# Interface mutations in a nanobody against a G39P domain-containing protein

The target was the replicative helicase inhibitor G39P N-terminal domain-containing protein from Erysipelotrichaceae.

Target sequence: MTKEETRDVLRVIRASYPHSFNKMSVDDKKDLLAVWSDMFVNDDPMLVMTAVKSYIRSNPSQFAPSVGQIVDLMSKLSNPNTIDADTAWNIVYKALSNSGYQAKEEFAKLPPEVQAGVGSPDQLRTWALMDVSEVQTVVMSMFKKGYSTRIKEKREFDKLPDNAKNLISGLTDSKKLTNG

Starting nanobody, numbered sequentially rather than by an antibody scheme: QVQLQESGGGLVQAGGSLTLSCAVSGLISSVKIMGWFRQAPGKEREFVAAILISFGNTYYTDSVKGRFTISRDNAKNTVFLQMNSLKPEDTAVYYCAAEVTPGRGDLPDPDEFDYWGQGTQVTVSS

Folding the sequences together gives this model.
């Protein structure tokens, strides 16, 4: 967002939470503008404003939203098609009916994030050969926990500013370049 | 420590039907897969049908799909092979088999099955 777009966002927040802003000096307002402008420099102003309005409408708090709260809402709004852990497990459980001898084919049909949660076709075969009661208790619990952790870690990475994402990606790629 | 006993074989005319039974005893809880295999004279033992004990899913060789049905009676620890529309090519000794440590193959492999019955003869006349 530009500084002007950031001012528009902060004006909406201030109008909704006047007690959070009523004692700010001119220098305090400049610092707030600078921080929010920097934190959202590469973000779509319409997405940021939508997240702010969603917070105001849905949250009964008397406190203005933090940058972190808005970034979290932006992540949720940007990824509406994220498969939750319960849905991911139902996809896996349905696949288990064929995974005794067709585990390769069933694994290949899974969405990529669900594939990552399962790990391999051999894992589907192993679960298909276990007791249904153990699968529906122990395996389901472990899968949902690991899947939720993986999705949370991806969401935390996606919340990083683009410059931080590029820095982290460059460090990963430099390991590959040193081999070649 | 799993014992398997086949029954229900015999002579039947082409187009007829026959039901094979496999009584399972011993350490039944260790069994993961039950299967039927057959061996015609001068040929290798071939897969016919399999059932996974826990999820109950079934698998068939192509030549018997739609004609044969594998099923299980949980109360009697018995596995069945319903054979319909029998052909002379189905003539073989039929074996019941149990697998306790499943292999990684895409198809049931007789070398991976741990326990075998003695076999029952099925003869389909023209």
């Amino acid at each position: 967002m530009t500084k002007e777009e950031t001012r528009d966002v902060l004006r909406v927040i201030r109008a909704s939470y006047p007690h959070s802003f009523n004692k700010m000096s001119v220098d305090d307002k400049k610092d707030l503008l600078a921080v929010w402008s920097d934190m959202f420099v590469n973000d779509d102003p319409m997405l940021v404003m939508t997240a702010v309005k969603s917070y105001i409408r849905s949250n009964p708090s008397q406190f203005a939203p933090s940058v972190g709260q808005i970034v979290d809402l932006m992540s949720k709004l940007s990824n509406p098609n994220t498969i939750d852990a319960d849905t991911a497990w139902n996809i896996v459980y349905k696949a288990l009916s064929n995974s005794g001898y067709q585990a390769k084919e069933e694994f290949a049909k899974l969405p990529p994030e669900v594939q990552a949660g399962v790990g391999s076709p051999d894992q589907l075969r192993t679960w298909a050969l276990m007791d249904v009661s153990e699968v529906q208790t122990v395996v389901m619990s472990m899968f949902k926990k690991g899947y939720s952790t993986r999705i949370k870690e991806k969401r935390e990475f996606d919340k990083l500013p683009d410059n931080a994402k590029n820095l982290i990606s460059g460090l990963t790629d430099s390991k590959k370049l040193t081999n070649g | 420590q799993v014992q398997l006993q086949e029954s229900g074989g015999g002579l039947v005319q082409a187009g007829g039907s026959l039901t094979l039974s496999c009584a399972v005893s011993g350490l039944i809880s260790s069994v993961k897969i039950m299967g039927w295999f057959r061996q015609a004279p001068g040929k290798e033992r071939e897969f016919v049908a399999a059932i996974l004990i826990s999820f109950g899913n079934t698998y068939y060789t192509d030549s018997v799909k739609g004609r044969f049905t594998i099923s299980r009676d949980n109360a009697k620890n018995t596995v069945f092979l319903q054979m319909n529309s029998l052909k002379p090519e189905d003539t073989a000794v039929y074996y019941c088999a149990a697998e306790v440590t499943p292999g990684r193959g895409d198809l049931p492999d007789p070398d991976e099955f741990d326990y075998w019955g003695q076999g029952t003869q099925v003869t389909v006349s023209s």

All structures and binding outcomes described here were computed predictions, and none was measured experimentally.

## CDR1 and the CDR2 contact surface

The first trial introduced I33M+F55S, which lost on predicted affinity against the starting design, the initial template. Binder I33 in CDR1 had rested against target Y101 and L129, while F55 in CDR2 had lain among target Y93, L96, A128, V132 and V135. The variant could not be placed reliably. Serine would cover little of that hydrophobic patch, although its effect was not separated from that of methionine.

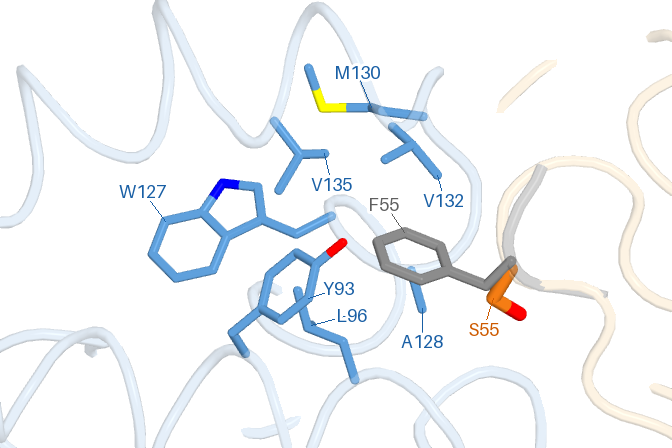
F55S overlaid on the earlier pose near target Y93, L96 and V132, with the old side chain gray, the new one orange and target residues blue. Throughout, dashed lines are the polar contacts of just the one model drawn; the discussion ignores those that don't recur across predictions.

I33L+L52I+N57V was predicted to leave the binder less able to bind the target. In CDR2, L52 had contacted target A128 and L129, and N57 had hydrogen-bonded to the backbone of target S97. No dependable complex emerged. A valine side chain cannot form that bond, and altered branching at positions 33 and 52 may also have disturbed the fit.

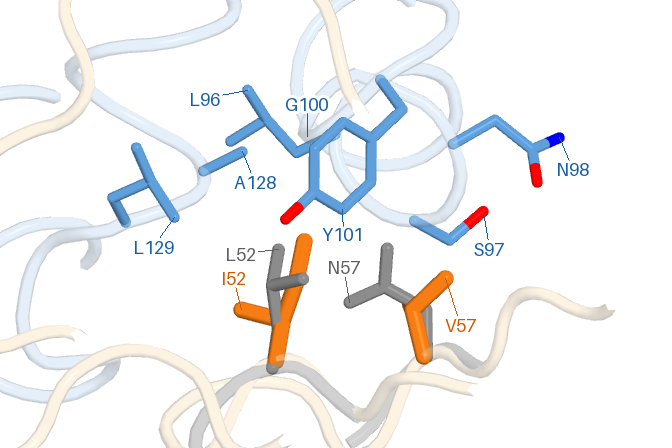
N57V and L52I overlaid on the earlier pose, with target S97, Y101, A128 and L129.

With L52H alone, the binder was expected to bind less avidly, and its orientation became uncertain. A bulkier, polar ring probably suited the nonpolar side chains of target A128 and L129 less well than leucine had.

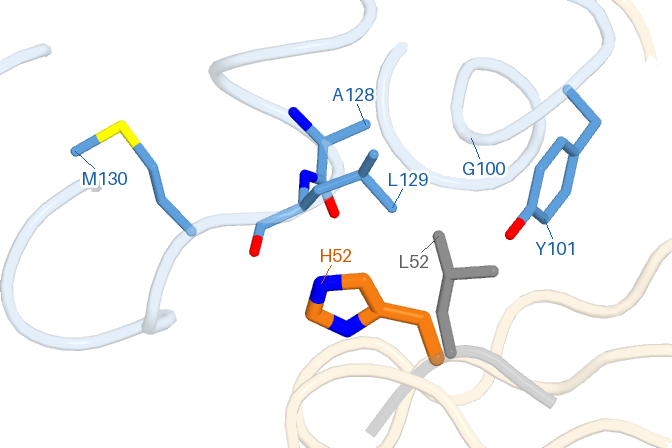
L52H beside target Y101, A128 and L129.

## CDR3 and the surface around target Y101

Against the template, R104E+L107F+P108M lost on computed affinity. In CDR3, R104 had formed a salt bridge with target D122, P108 had leaned on target Y101, and L107 had only grazed that ring. Glutamate facing aspartate could have been repulsive, but the variant's contacts were unresolved and the larger hydrophobic residues may have contributed.

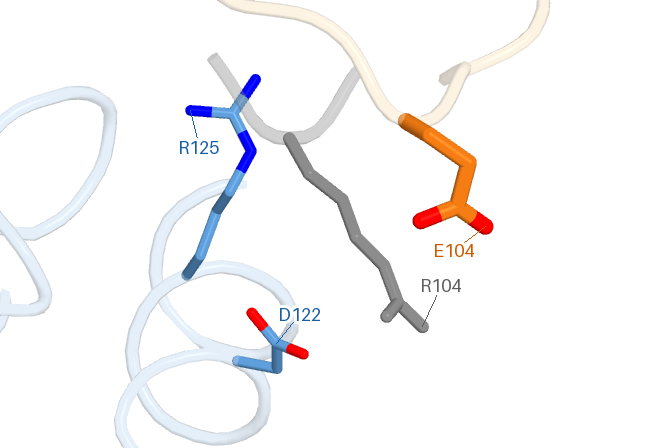
R104E overlaid on the earlier pose, with target D122 and R125.

I33Y+P108V was modelled as leaving the nanobody less able to bind. Both original residues had lain against target Y101, with I33 also reaching target L129. Larger side chains may have crowded this shared surface, though no trustworthy pose was available to show it.

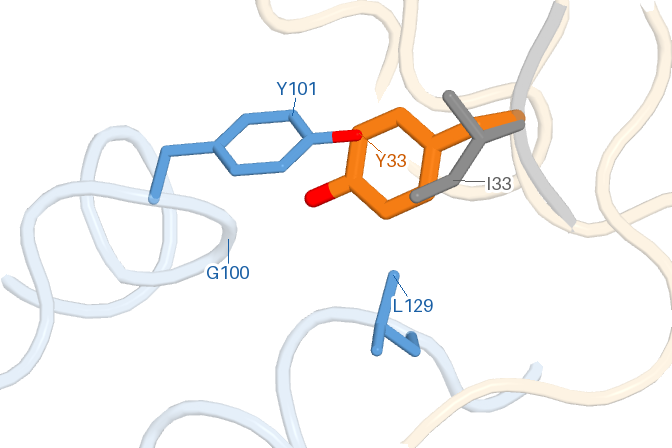
I33Y overlaid on the earlier pose, with target G100, Y101 and L129.

## Polar contacts in CDR2 and CDR3

With N57K+D109E, the binder was predicted to bind more avidly, and this variant became the template. Binder position 57 exchanged its bond to the target S97 backbone for a hydrogen bond to target N98, plausibly through lysine's longer reach. Position 109 in CDR3 had no persistent target contact before or after, which suggested, without establishing, that lysine mattered more. Elsewhere, binder K32 gained contact with target L129, F55 lost target V135, and Y59 lost its bonds to the backbone of target N98 and G100.

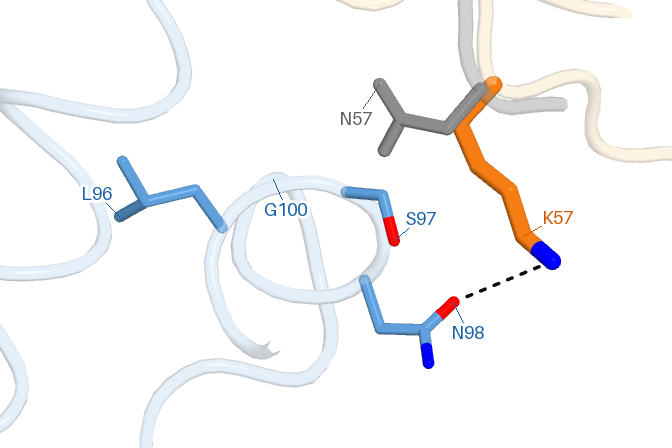
N57K beside target S97, N98 and G100.

Against this new template, I33L+K57N lost heavily on predicted affinity and gave no reliable binding mode. It removed the lysine that had bonded to target N98 and reshaped the side chain lying on target Y101 and L129. The loss was consistent with a useful role for K57, although leucine at position 33 could also have been responsible.

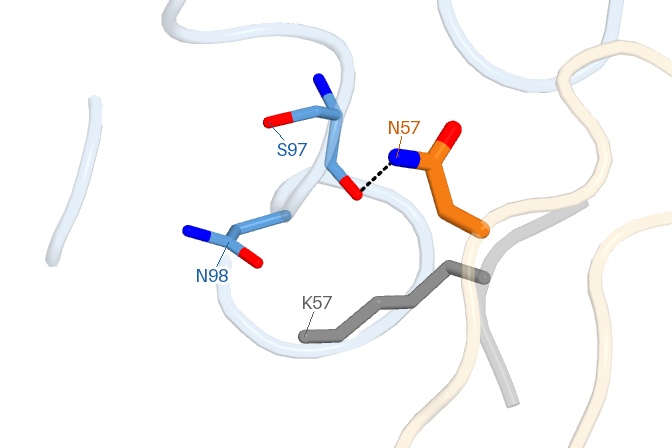
K57N beside target S97 and N98.

R104S+P108Y was expected to leave the binder less able to engage the target. Serine could not retain the salt bridge from binder R104 to target D122, and tyrosine replaced the compact proline against target Y101. Lost charge pairing or a less constrained CDR3 might explain the result, but the new arrangement was uncertain.

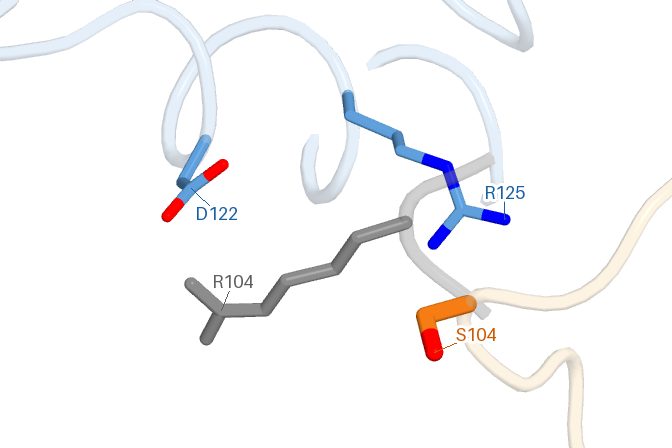
R104S beside target D122 and R125.

With E99D, the binder was predicted to bind about as before, and the template was kept. In CDR3, E99 had only brushed target Y101 and R125, and the shorter aspartate made no lasting contact. Binder K32 also lost its contact with target L129. Apparently, little depended on these interactions in this template.

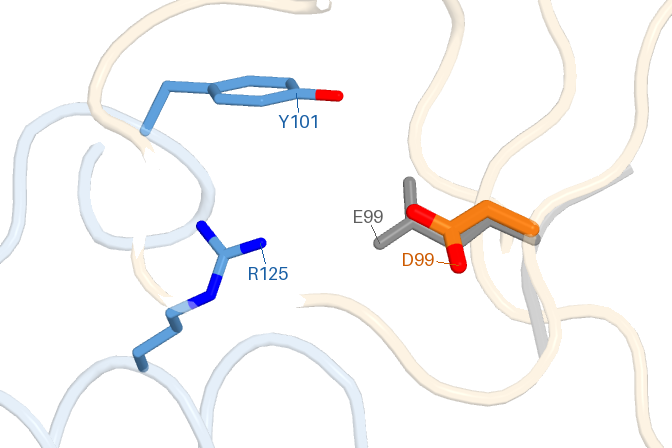
E99D beside target Y101 and R125.

G103Y+R104K fell behind the template in modelled affinity and could not be positioned with confidence. The backbone of binder G103 had hydrogen-bonded to target R125, next to the bridge from R104 to target D122. Tyrosine may have disfavored a loop conformation open to glycine, while lysine kept the charge but not the hydrogen-bonding geometry of arginine.

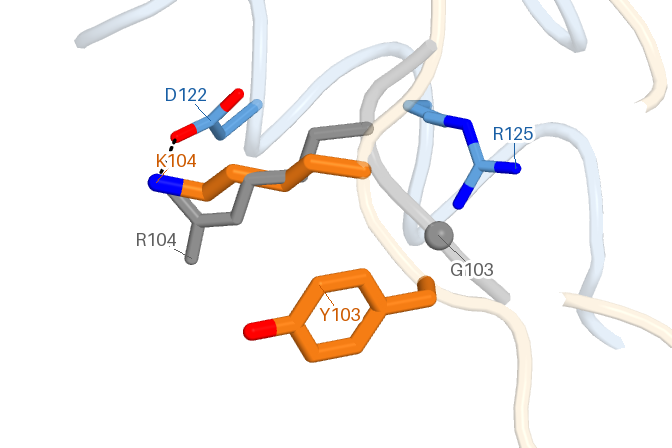
G103Y and R104K beside target D122 and R125.

## The hydrophobic patch and its rim

F55W was predicted to leave the nanobody less able to bind. Binder F55 had nestled among target Y93, L96, S97, A128 and V132, whereas the tryptophan variant had no well-defined placement. This single mutation suggested that aromatic character was insufficient and that the larger indole fitted the site poorly.

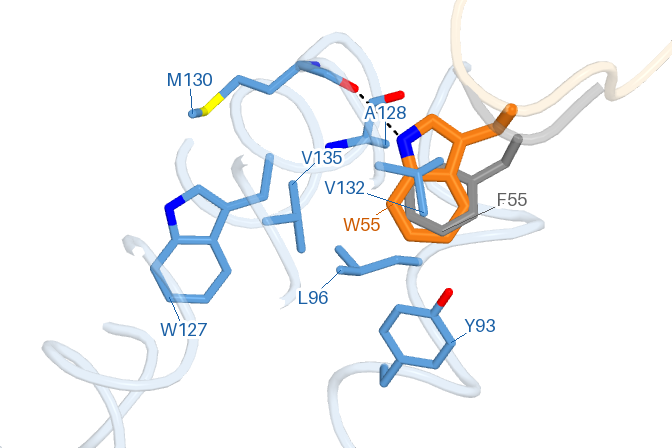
F55W among target Y93, L96, A128 and V132.

With I33L+K57N+P102V, the binder was expected to bind far less avidly. The trial repeated an earlier unfavorable pair and also replaced the CDR3 proline that had rested on target L129. No credible pose resulted. Valine did not rescue the pair, but its own effect could not be distinguished.

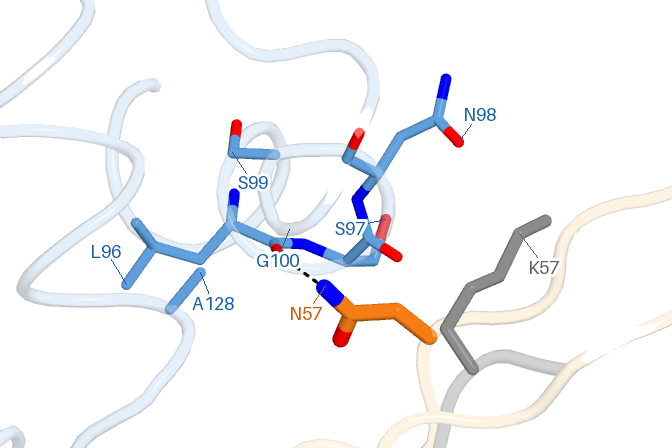
K57N beside target L96, S97, N98 and G100.

Against the template, K32G+L52Y+F55Y lost substantially on computed affinity, and its contacts could not be assigned. Glycine removed a CDR1 side chain that had touched target L129. Tyrosine added bulk where binder L52 had met target G100, Y101 and L129, and at position 55 it brought a hydroxyl to a largely nonpolar site. Any of these changes could have been costly.

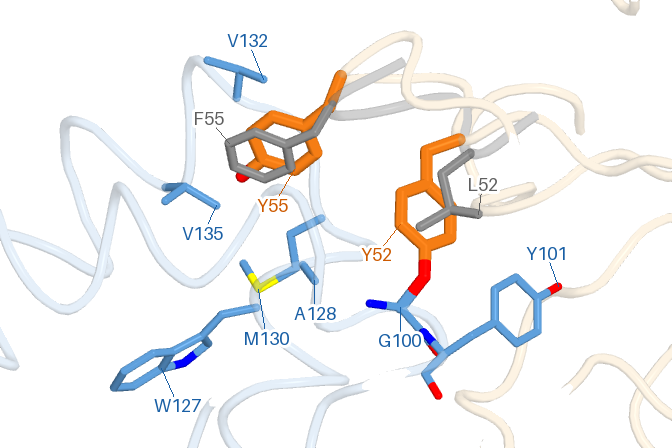
L52Y and F55Y beside target Y101, A128 and V132.

L52V was predicted to leave the binder far better able to bind, and it was carried forward into the template. Where leucine had pressed against target G100, Y101 and L129, valine only skimmed G100, A128 and L129. Binder Y59 regained its bond to the target N98 backbone, and binder E99 formed a salt bridge with target R125. Binder S54 bonded to the backbone of target A128 in place of M130 and V132. The smaller aliphatic residue probably let the surrounding loops settle more favorably, an interpretation consistent with the losses in variants carrying the larger isoleucine, histidine or tyrosine.

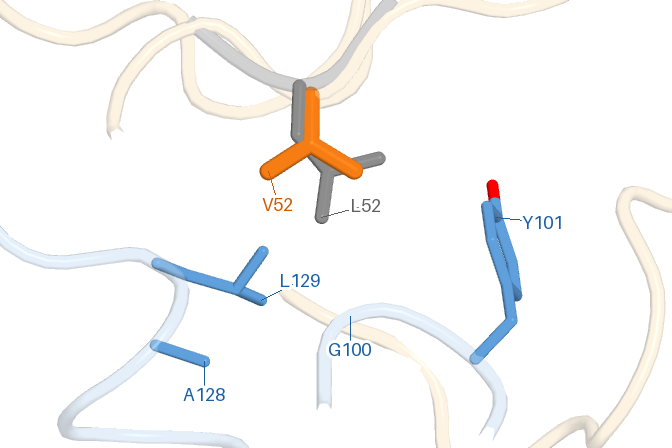
L52V beside target G100, Y101, A128 and L129.

With I33N+Y59H+P102N, the binder was modelled as binding far less avidly, with no settled orientation. Polar asparagines replaced the nonpolar residues against target L129, one of which, I33, had also met target Y101. Histidine shortened the CDR2 residue that had both contacted Y101 and reached the target N98 backbone. Together, the mutations probably eroded the hydrophobic contact surface.

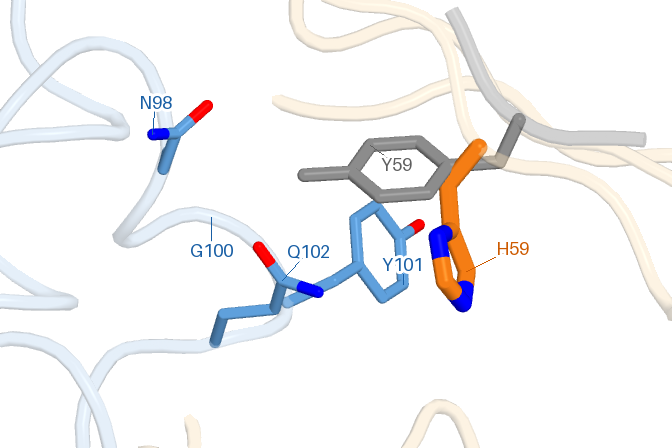
Y59H beside target N98, G100 and Y101.

S54G roughly tied with the template on predicted affinity and was not retained. The bond from binder S54 to the target A128 backbone disappeared, and glycine made only glancing contact with target M130 and V132. Binder F55 meanwhile regained target V135. Either the bond contributed little or the added packing offset its loss.

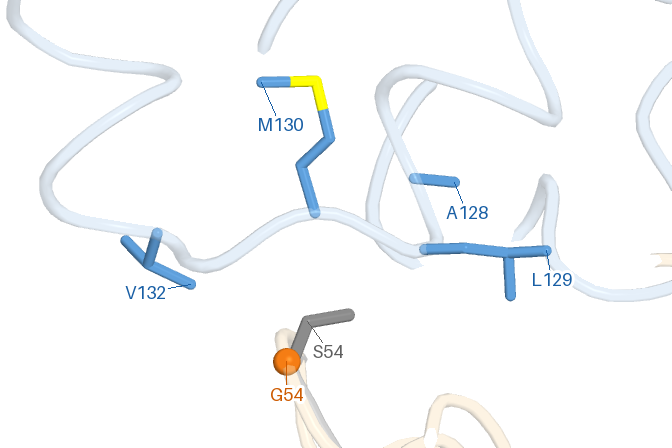
S54G beside target A128, M130 and V132.

## CDR3 near target K104

D106E+L107A+E112D was expected to leave the binder better able to bind, and all three CDR3 mutations were kept. Binder position 106 formed a salt bridge with target K104 before and after, position 107 remained marginal to target Y101, and position 112 had no stable target contact in either form. The contacts therefore did not explain the gain. Glutamate's extra reach may have eased the bridge, but no mutation was tested alone.

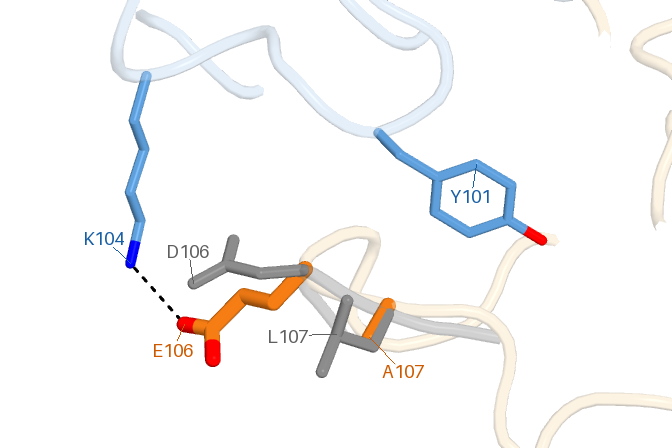
D106E and L107A beside target Y101 and K104.

## What the target favored in a binder

The best design combined L52V+N57K+D106E+L107A+D109E+E112D. It was predicted to bind far better than the starting nanobody, and its interface was modelled with moderate confidence.

Final sequence: QVQLQESGGGLVQAGGSLTLSCAVSGLISSVKIMGWFRQAPGKEREFVAAIVISFGKTYYTDSVKGRFTISRDNAKNTVFLQMNSLKPEDTAVYYCAAEVTPGRGEAPEPDDFDYWGQGTQVTVSS

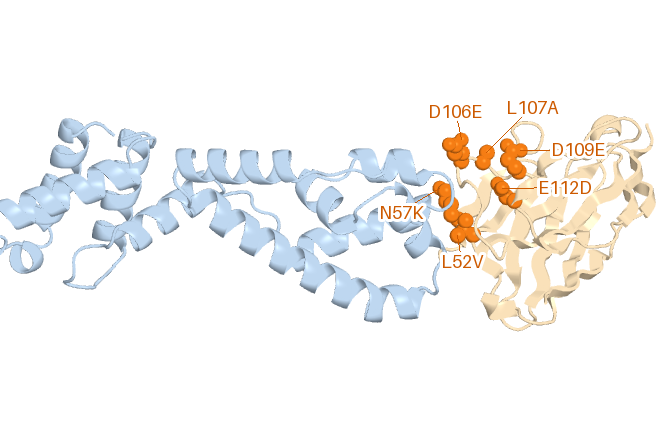
The whole final complex, with the target pale blue, the binder pale orange and side chains that differ from the start as orange spheres.

The predictions favored a closely fitted nonpolar core. Binder F55 covered the patch around target Y93, L96, A128 and V132. Binder I33, Y59 and P108 met target Y101, while K32, I33 and P102 met target L129. The clearest evidence came from single mutations, which favored phenylalanine over tryptophan at position 55 and the small valine over leucine or histidine at position 52.

Around this core, the favored design offered complementary polar groups. Binder K57 and Y59 hydrogen-bonded to target N98, the G103 backbone bonded to target R125, and the acidic E99 and E106 paired with target R125 and K104, respectively. Position 54 tolerated serine or glycine. Every variant replacing binder R104 fared worse, but each carried other mutations, and its bridge to target D122 was not among the final contacts.

The predictions argued against larger rings at binder positions 52 and 55. Less directly, because the evidence came from combined mutations, they also discouraged polar substitutions at position 55 and replacement of I33, K57, Y59, P102, G103 or P108.